Mutations in an Antibody Fv against an Archaeal Signal Recognition Particle Protein

The target is the signal recognition particle 19 kDa protein from a Desulfurococcaceae archaeon.

Target sequence: MSRELRFNRIVVYPAYFDANLTRKEGRRVPLHLAVPSPSLEHIFSTCKTLGLNPELEPDKTYPRCINAKGRIIIDKRGSKLKTLYLVANELRRTYRRGP
Starting antibody Fv, heavy chain (HC) and light chain (LC), each numbered sequentially: VH: QVQLVQSGAEVKKPGSSVKVSCKSSGGSVSNTSISWVRQAPGQGLDWMGGILLDDLSPAYAQKFQGRVTISADIFSNTAYMELNSLTSEDTAVYFCARRTVLPDGEIVNVWGQGTTVTVSS VL: QSALTQPPAVSGTPGQRVTISCSGSDSNIGFEDVNWYQQFPGTAPKLLIYSNNKRPSVVPDRFSGSKSGTSASLAISGLQSEDEAEYYCAADDFRLDAWVFGGGTQLTVL

A model of the two together, with the target as the first chain:
Amino acid sequence: MSRELRFNRIVVYPAYFDANLTRKEGRRVPLHLAVPSPSLEHIFSTCKTLGLNPELEPDKTYPRCINAKGRIIIDKRGSKLKTLYLVANELRRTYRRGP
Amino acid sequence: QVQLVQSGAEVKKPGSSVKVSCKSSGGSVSNTSISWVRQAPGQGLDWMGGILLDDLSPAYAQKFQGRVTISADIFSNTAYMELNSLTSEDTAVYFCARRTVLPDGEIVNVWGQGTTVTVSS
Amino acid sequence: QSALTQPPAVSGTPGQRVTISCSGSDSNIGFEDVNWYQQFPGTAPKLLIYSNNKRPSVVPDRFSGSKSGTSASLAISGLQSEDEAEYYCAADDFRLDAWVFGGGTQLTVL
Repeated sequence: MSRELRFNRIVVYPAYFDANLTRKEGRRVPLHLAVPSPSLEHIFSTCKTLGLNPELEPDKTYPRCINAKGRIIIDKRGSKLKTLYLVANELRRTYRRGP
Repeated sequence: QVQLVQSGAEVKKPGSSVKVSCKSSGGSVSNTSISWVRQAPGQGLDWMGGILLDDLSPAYAQKFQGRVTISADIFSNTAYMELNSLTSEDTAVYFCARRTVLPDGEIVNVWGQGTTVTVSS
Repeated sequence: QSALTQPPAVSGTPGQRVTISCSGSDSNIGFEDVNWYQQFPGTAPKLLIYSNNKRPSVVPDRFSGSKSGTSASLAISGLQSEDEAEYYCAADDFRLDAWVFGGGTQLTVL
């Protein structure tokens, strides 16, 4: 149970997806997959839409960015990187300004 | 259910500006954007820009950058598009379109009736 | 001109299946989802297909979309005279930071 949850779950921080951050500052996805200043609530909703069973941990701080409050625990879908790209792509749909 | 009503037709002189309004009959602002798309006579659709209602952050197509301003007033449910330094090439029908992403990922998309802007001397 | 290329016209007879193609690039259709819009003369466009192949609930299931590589296709089965309209593909383009439309395809029902 706990070993399965450890291998099946990943931690994501808002900084992973933030177009305003460099990779040194904590961004994990390419700039063209990123969005400006994504909220924790938006990422949570996105993960829920994808069926990744998100769990919010509002008090955790991302070590690379002291201003980043909270993190989300989600199901892994393939590798961690593949999962991040899946989340990023879906998150971008809610940030689109097209018709 | 949600309807968009745009302001009426405009006749403008070259060098002037136009501001078109787009009023929503209601609806949530969460995960919602307003786009502006124009169509010159006999031509296709041309995306001008849009605004996220969540945070009022706009984006603009490069060809309109510097000439267009898109804004919204969430209290009056009204979005605006202002285009400056008009030329005859700006003669077109201007549409607003509302896009909402529902929790299940479904897209709700509604368009205004269009606003004809004629630029002539 | 348009970042997305469509044939300018297609035609069919009632009951036929017609397809409308849309060709793009890696920065739009190759990476982003494709939408399709229907427009009758003198009216606003209407969303027909979103997310490549999904229909709003009000759109009949005889309309379908697909995507492969950098190309997308709209199919209309059981063609009806009221399908005579202009059809546009559209997608976000991450290199242009803009929504792009195809040039449009006039569908004529013979």

The structures and the effects on binding described here are all computed, not measured, and may be mistaken.

Carrying HC Ser35Trp and LC Asp33Tyr, the binder is predicted to attach to the target less firmly than the parent sequence, which at this point is the starting one. HC Ser35, in CDR-H1, hydrogen-bonds to the backbone of target Arg97 and packs against target Gly98 and Pro99. LC Asp33, in CDR-L1, forms a salt bridge with target Arg93. The model places neither new side chain reliably, but uncharged Tyr cannot replace that salt bridge, which may contribute to the loss. Mutations made together are judged together, so neither can be blamed alone. The parent sequence stands.

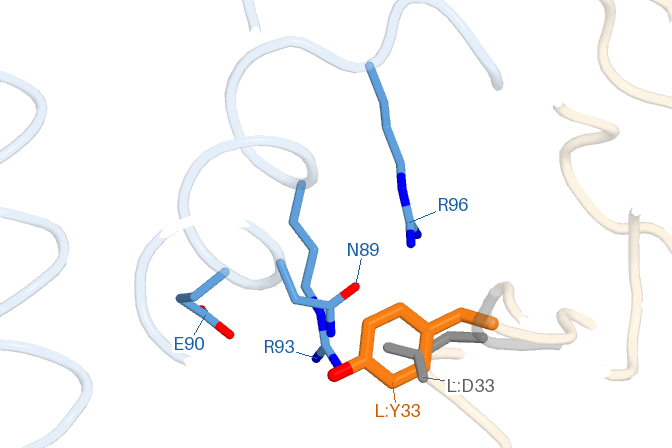
Close-up of LC Asp33Tyr with target Asn89, Glu90, Arg93 and Arg96; the old side chain is gray, the new one orange and the target's residues blue. Throughout, dashed lines are the polar contacts of just the one model drawn; a bond that most other predictions lack is treated as absent in the text.

Applied to this binder, HC Ile51Asp, HC Leu52Trp and HC Ala97Gly are together predicted to be detrimental to binding the target. In CDR-H2, HC Ile51 only grazes target Arg97, while HC Leu52 packs on target Tyr95 and Arg97. In CDR-H3, HC Ala97 packs on target Pro99. The variant's own contacts cannot be read with confidence. One likely cost is at HC 97, where Gly has no side chain to rest on the proline. The parent sequence is unchanged.

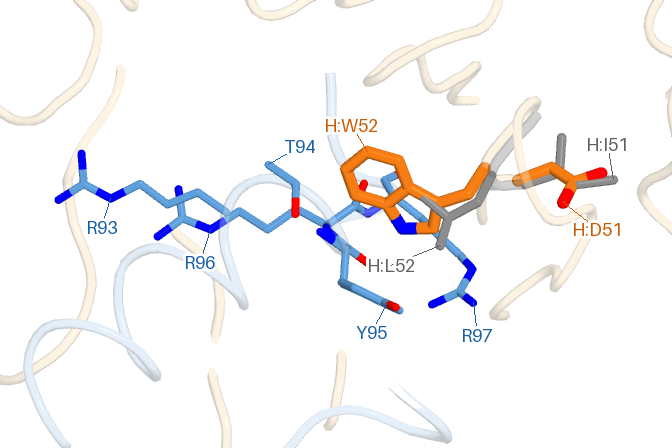
Close-up of HC Leu52Trp and HC Ile51Asp with target Arg93, Thr94, Tyr95, Arg96 and Arg97.

HC Ser35Tyr, HC Ser57Gly and LC Ser51Gly in the binder, when compared with the parent sequence, produce looser binding in the prediction. HC Ser35 has the contacts already described. HC Ser57, in CDR-H2, makes two hydrogen bonds to target Arg97, one of them through its own backbone. LC Ser51, in CDR-L2, has no lasting contact with the target. The new arrangement is uncertain, though Gly57 has no side chain with which to hydrogen-bond, a plausible part of the loss. None of the three is carried forward.

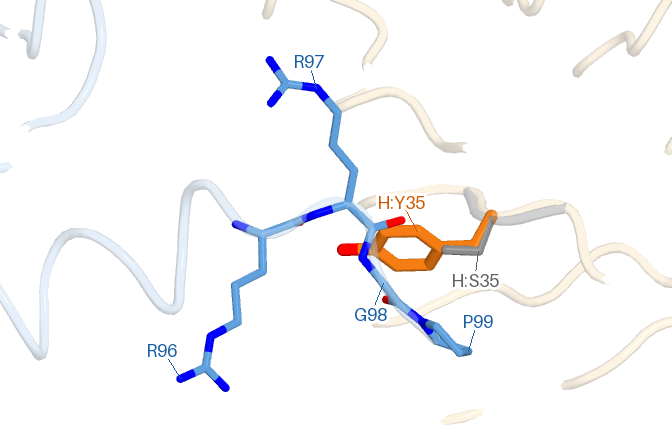
Close-up of HC Ser35Tyr with target Arg96, Arg97, Gly98 and Pro99.

Carrying HC Ser35His, HC Ala97Glu and HC Arg99Gln, the binder is predicted to attach to the target less firmly. HC Arg99, in CDR-H3, hydrogen-bonds to the backbone of target Arg93 and packs on target Pro99, despite lying near the like charge of target Arg96. HC Ser35 and HC Ala97 also meet Pro99. How the replacements sit is unclear. A charged Glu is probably a poorer partner for the apolar proline than the small Ala. The parent sequence remains as it was.

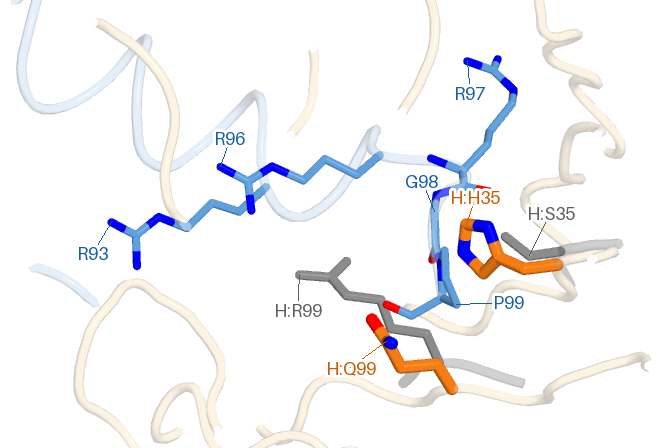
Close-up of HC Ser35His and HC Arg99Gln with target Arg93, Arg96, Arg97, Gly98 and Pro99.

Applied to this binder, HC Leu52Asp and HC Arg99Asp are predicted to be detrimental to binding the target. Both put a negative charge near a strongly positive surface, which might look attractive. Yet HC Leu52 gives up apolar packing on target Tyr95 and Arg97, and HC Arg99 gives up its contacts with target Arg93 and Pro99. No dependable pose shows whether new salt bridges form; if they do, they presumably fail to repay what is lost. Both mutations are dropped.

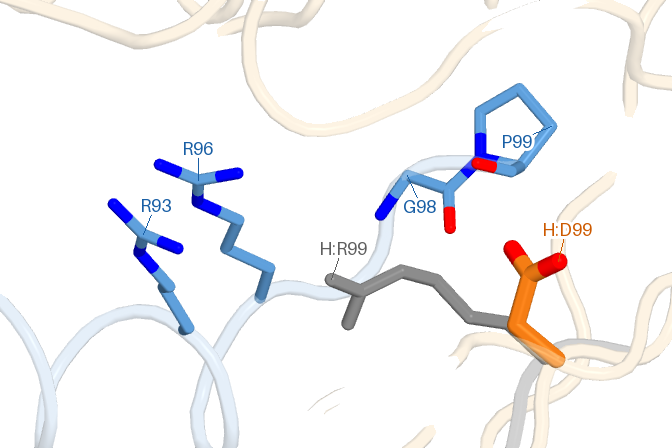
Close-up of HC Arg99Asp with target Arg93, Arg96, Gly98 and Pro99.

HC Ala59Val and LC Phe94Val in the binder, when compared with the parent sequence, produce looser binding by prediction. HC Ala59, in CDR-H2, packs on target Arg97, and LC Phe94, in CDR-L3, packs on target His32. The variant's contacts are not resolved. Val keeps LC 94 apolar but removes the aromatic ring, which may weaken the packing on His32. The parent sequence is still the starting one.

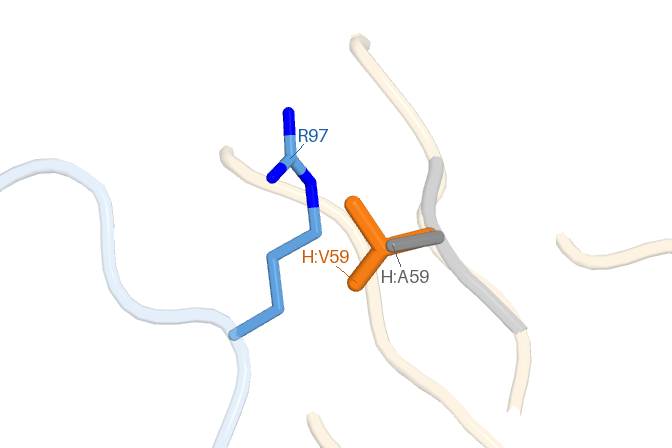
Close-up of HC Ala59Val with target Arg97.

Carrying LC Gly30Arg and LC Glu32Pro, the binder is predicted to attach to the target far more firmly. Both positions are in CDR-L1. LC Gly30 has no steady contact, and neither does Arg30. LC Glu32 forms salt bridges with target Arg92 and Arg96, and Pro32 forms none. The gains lie elsewhere: the pose shifts, HC Asn31 packs on target Thr94 and hydrogen-bonds to target Tyr95, and HC Asp54 hydrogen-bonds to target His42. Why the shift occurs is not evident from the contacts. Both mutations enter the parent sequence.

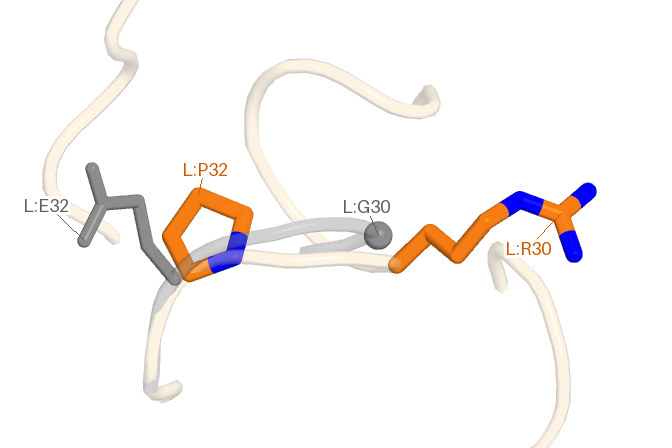
Close-up of LC Gly30Arg and LC Glu32Pro, with no target residue close enough to be drawn.

Applied to this binder, HC Ser30Arg and LC Pro32Arg are predicted to be strongly detrimental to binding the target. HC Ser30, in CDR-H1, has no steady contact, and Arg30 merely brushes target Ser45. LC Arg32 hydrogen-bonds to the backbone of target His32 and Ala34 and packs on target Arg92, but sits close to the like charges of Arg92 and Arg96. That repulsion may help explain the result. HC Asn31 also loses Tyr95, HC Ser35 loses Gly98, and HC Asp54 loses His42. The parent sequence keeps LC Pro32.

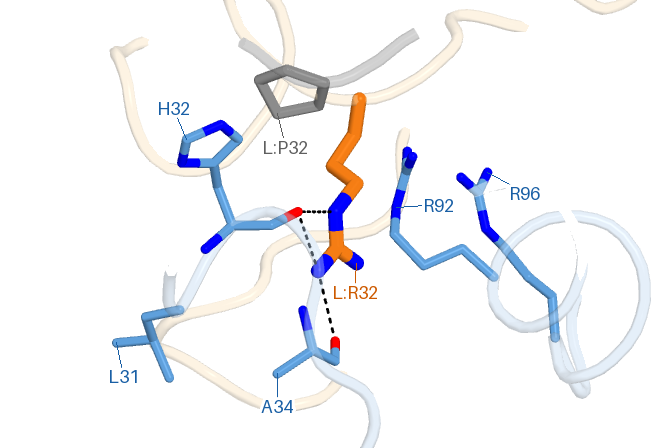
Close-up of LC Pro32Arg with target Leu31, His32, Ala34, Arg92 and Arg96.

LC Arg30Gly and LC Phe94Asp in the binder, when compared with the parent sequence, produce much looser binding in the model. LC Arg30 touches nothing steadily, whereas LC Phe94 now packs on target Leu31 and His32. The variant's pose is not trustworthy in detail. Exchanging an apolar ring for a charged side chain probably sacrifices the packing on Leu31. LC Arg30 and LC Phe94 both stay.

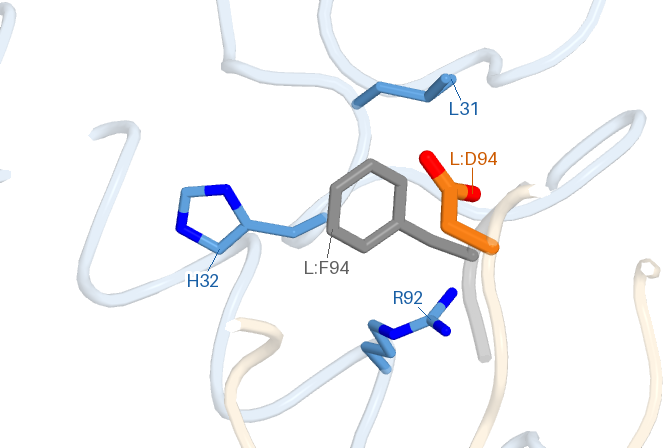
Close-up of LC Phe94Asp with target Leu31, His32 and Arg92.

Carrying HC Ser35Ile, HC Gly50Trp and HC Ser57Tyr, the binder is predicted to attach to the target far less firmly. Ile35 still packs on target Gly98 and Pro99 but cannot keep the side-chain hydrogen bonds to the backbone of Arg97 and Gly98. Trp50, in CDR-H2, gains packing on target Tyr95, Arg96 and Arg97, where Gly50 had hardly any contact. Tyr57 loses both hydrogen bonds to Arg97. In the shifted pose HC Leu52 also leaves Tyr95 and Arg97, so the new packing seemingly displaces more than it adds. The parent sequence is kept.

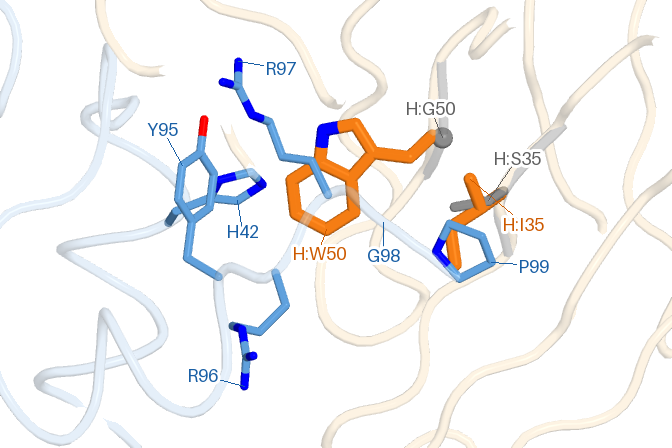
Close-up of HC Ser35Ile and HC Gly50Trp with target His42, Tyr95, Arg96, Arg97, Gly98 and Pro99.

Applied to this binder, HC Arg99Gly, LC Phe31Tyr and LC Asp92Tyr are predicted to be detrimental to binding the target. HC Gly99 loses every steady contact. LC Phe31, in CDR-L1, moves from target His32 to Ser39 as Tyr. LC Asp92, in CDR-L3, forms salt bridges with target Arg92 and Arg96; Tyr92 instead packs on His42, Thr94 and Tyr95. The loss of charge pairing is a likely factor, though the whole pose shifts. None of these mutations is retained.

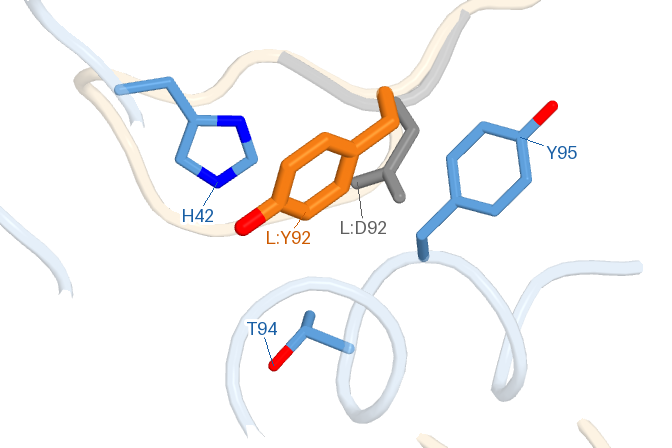
Close-up of LC Asp92Tyr with target His42, Thr94 and Tyr95.

HC Leu52Phe, LC Pro32Arg and LC Arg95Ser in the binder, when compared with the parent sequence, produce far tighter binding by prediction. HC Phe52 packs on target Arg93, Arg96 and Arg97, perhaps because its flat ring suits arginine side chains. LC Arg32 now packs on target His42 and hydrogen-bonds to Ser45, though it lies near the like charge of Arg97. LC 95, in CDR-L3, has no steady contact before or after. The pose shifts: HC Asp54 gains a salt bridge with Arg96, while HC Asn31 loses Thr94 and Tyr95. The credit cannot be divided. All three mutations join the parent sequence.

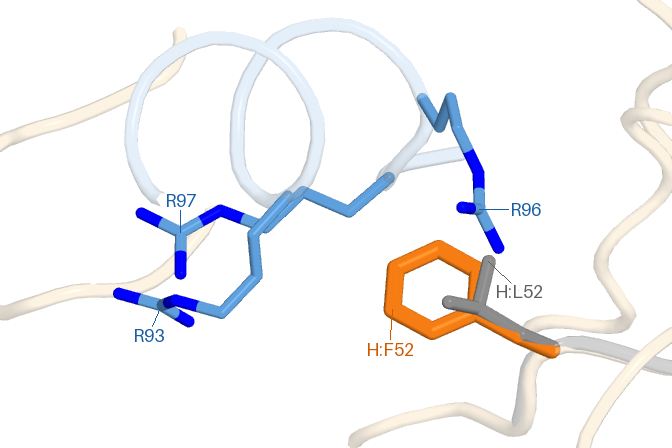
Close-up of HC Leu52Phe with target Arg93, Arg96 and Arg97.

Carrying HC Phe52Trp, HC Pro103Trp and LC Ala98Glu, the binder is predicted to attach to the target less firmly. Trp52 packs only on target Arg96, no longer on Arg93 or Arg97, and this narrower contact may be one cause. HC Trp103, in CDR-H3, gains a backbone hydrogen bond to target Asn20, while LC 98, in CDR-L3, stays marginal to Arg97. HC Arg99 loses its hydrogen bond to the backbone of Arg96, and LC Phe94 loses its packing on Lys48. The parent sequence is unaltered.

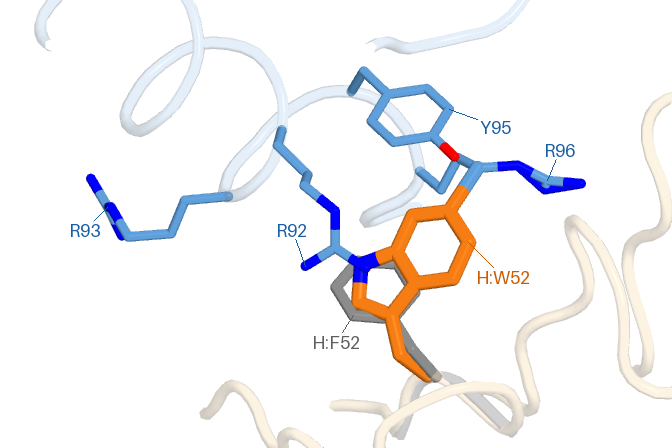
Close-up of HC Phe52Trp with target Arg92, Arg93, Tyr95 and Arg96.

Applied to this binder, HC Phe52Tyr and LC Phe31Trp are predicted to be strongly detrimental to binding the target. HC Phe52 packs on three target arginines. LC Phe31 packs on target Glu41, Phe44 and Ser45 and shares a backbone-to-backbone hydrogen bond with His42. Both replacements are still aromatic, so losing aromaticity cannot be the cause; the bulk of Trp31 may be a poor fit, but no reliable pose confirms it. Both Phe residues remain.

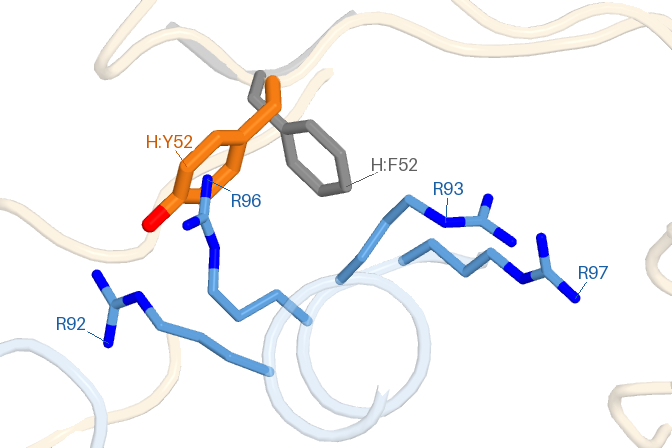
Close-up of HC Phe52Tyr with target Arg92, Arg93, Arg96 and Arg97.

HC Ser33Asp, HC Phe52Leu and LC Asp93Gly in the binder, when compared with the parent sequence, produce much looser binding in the prediction. HC Ser33, in CDR-H1, hydrogen-bonds to the backbone of target Arg96, and LC Asp93, in CDR-L3, comes only marginally near Arg97. The new contacts are undetermined. Leu52 offers the arginines no ring, which may account for some of the loss. The three mutations are rejected.

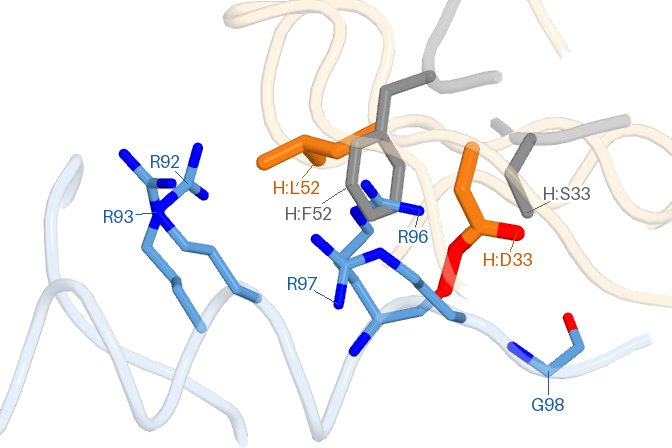
Close-up of HC Phe52Leu and HC Ser33Asp with target Arg92, Arg93, Arg96, Arg97 and Gly98.

The best design overall is therefore the starting antibody with HC Leu52Phe, LC Gly30Arg, LC Glu32Arg and LC Arg95Ser, predicted to bind far more tightly than the start.

Final sequence: VH: QVQLVQSGAEVKKPGSSVKVSCKSSGGSVSNTSISWVRQAPGQGLDWMGGIFLDDLSPAYAQKFQGRVTISADIFSNTAYMELNSLTSEDTAVYFCARRTVLPDGEIVNVWGQGTTVTVSS VL: QSALTQPPAVSGTPGQRVTISCSGSDSNIRFRDVNWYQQFPGTAPKLLIYSNNKRPSVVPDRFSGSKSGTSASLAISGLQSEDEAEYYCAADDFSLDAWVFGGGTQLTVL

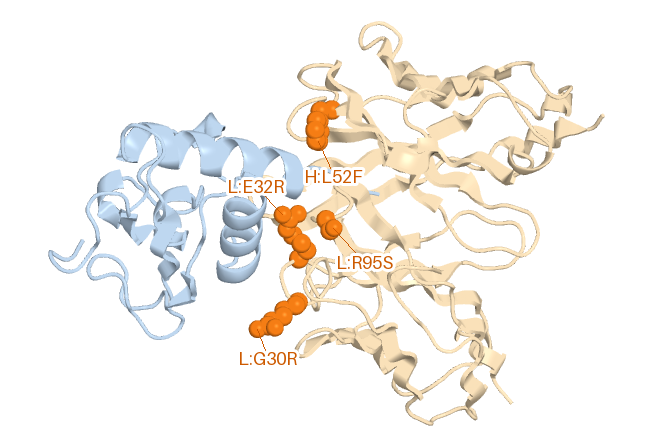
The whole final complex, with the target pale blue, the binder pale orange and the side chains that differ from the start shown as orange spheres.

This target offers a cluster of arginines, Arg92, Arg93, Arg96 and Arg97, followed by Gly98 and Pro99. Around Pro99 the predictions favor keeping HC 35 and HC 97 small, as Ser and Ala, beside the aromatic HC Trp47, HC Trp111, LC Tyr37, LC Trp99 and LC Phe101. Every replacement tried at HC 35 or HC 97 belongs to a losing combination, as does every replacement of HC Arg99, which reaches backbone as well as Pro99.

For the arginines, the favored partners are Phe at HC 52 and acids at HC 54, LC 92 and LC 97. Trp, Tyr, Asp and Leu at HC 52 all fare worse than the parent sequence of their trial or, for Leu, than Phe, though always in company. Acids are no general remedy: Asp at HC 33, 51, 52 or 99, or at LC 94, appears only in losing trials. LC 31 and LC 94 are best left as Phe, which meets the target's other helix.

LC 32 teaches caution. Arg there accompanies a large loss in one background and a large gain in another, so a side chain is best judged with its neighbors and its pose. Since every trial combines mutations, these preferences remain provisional.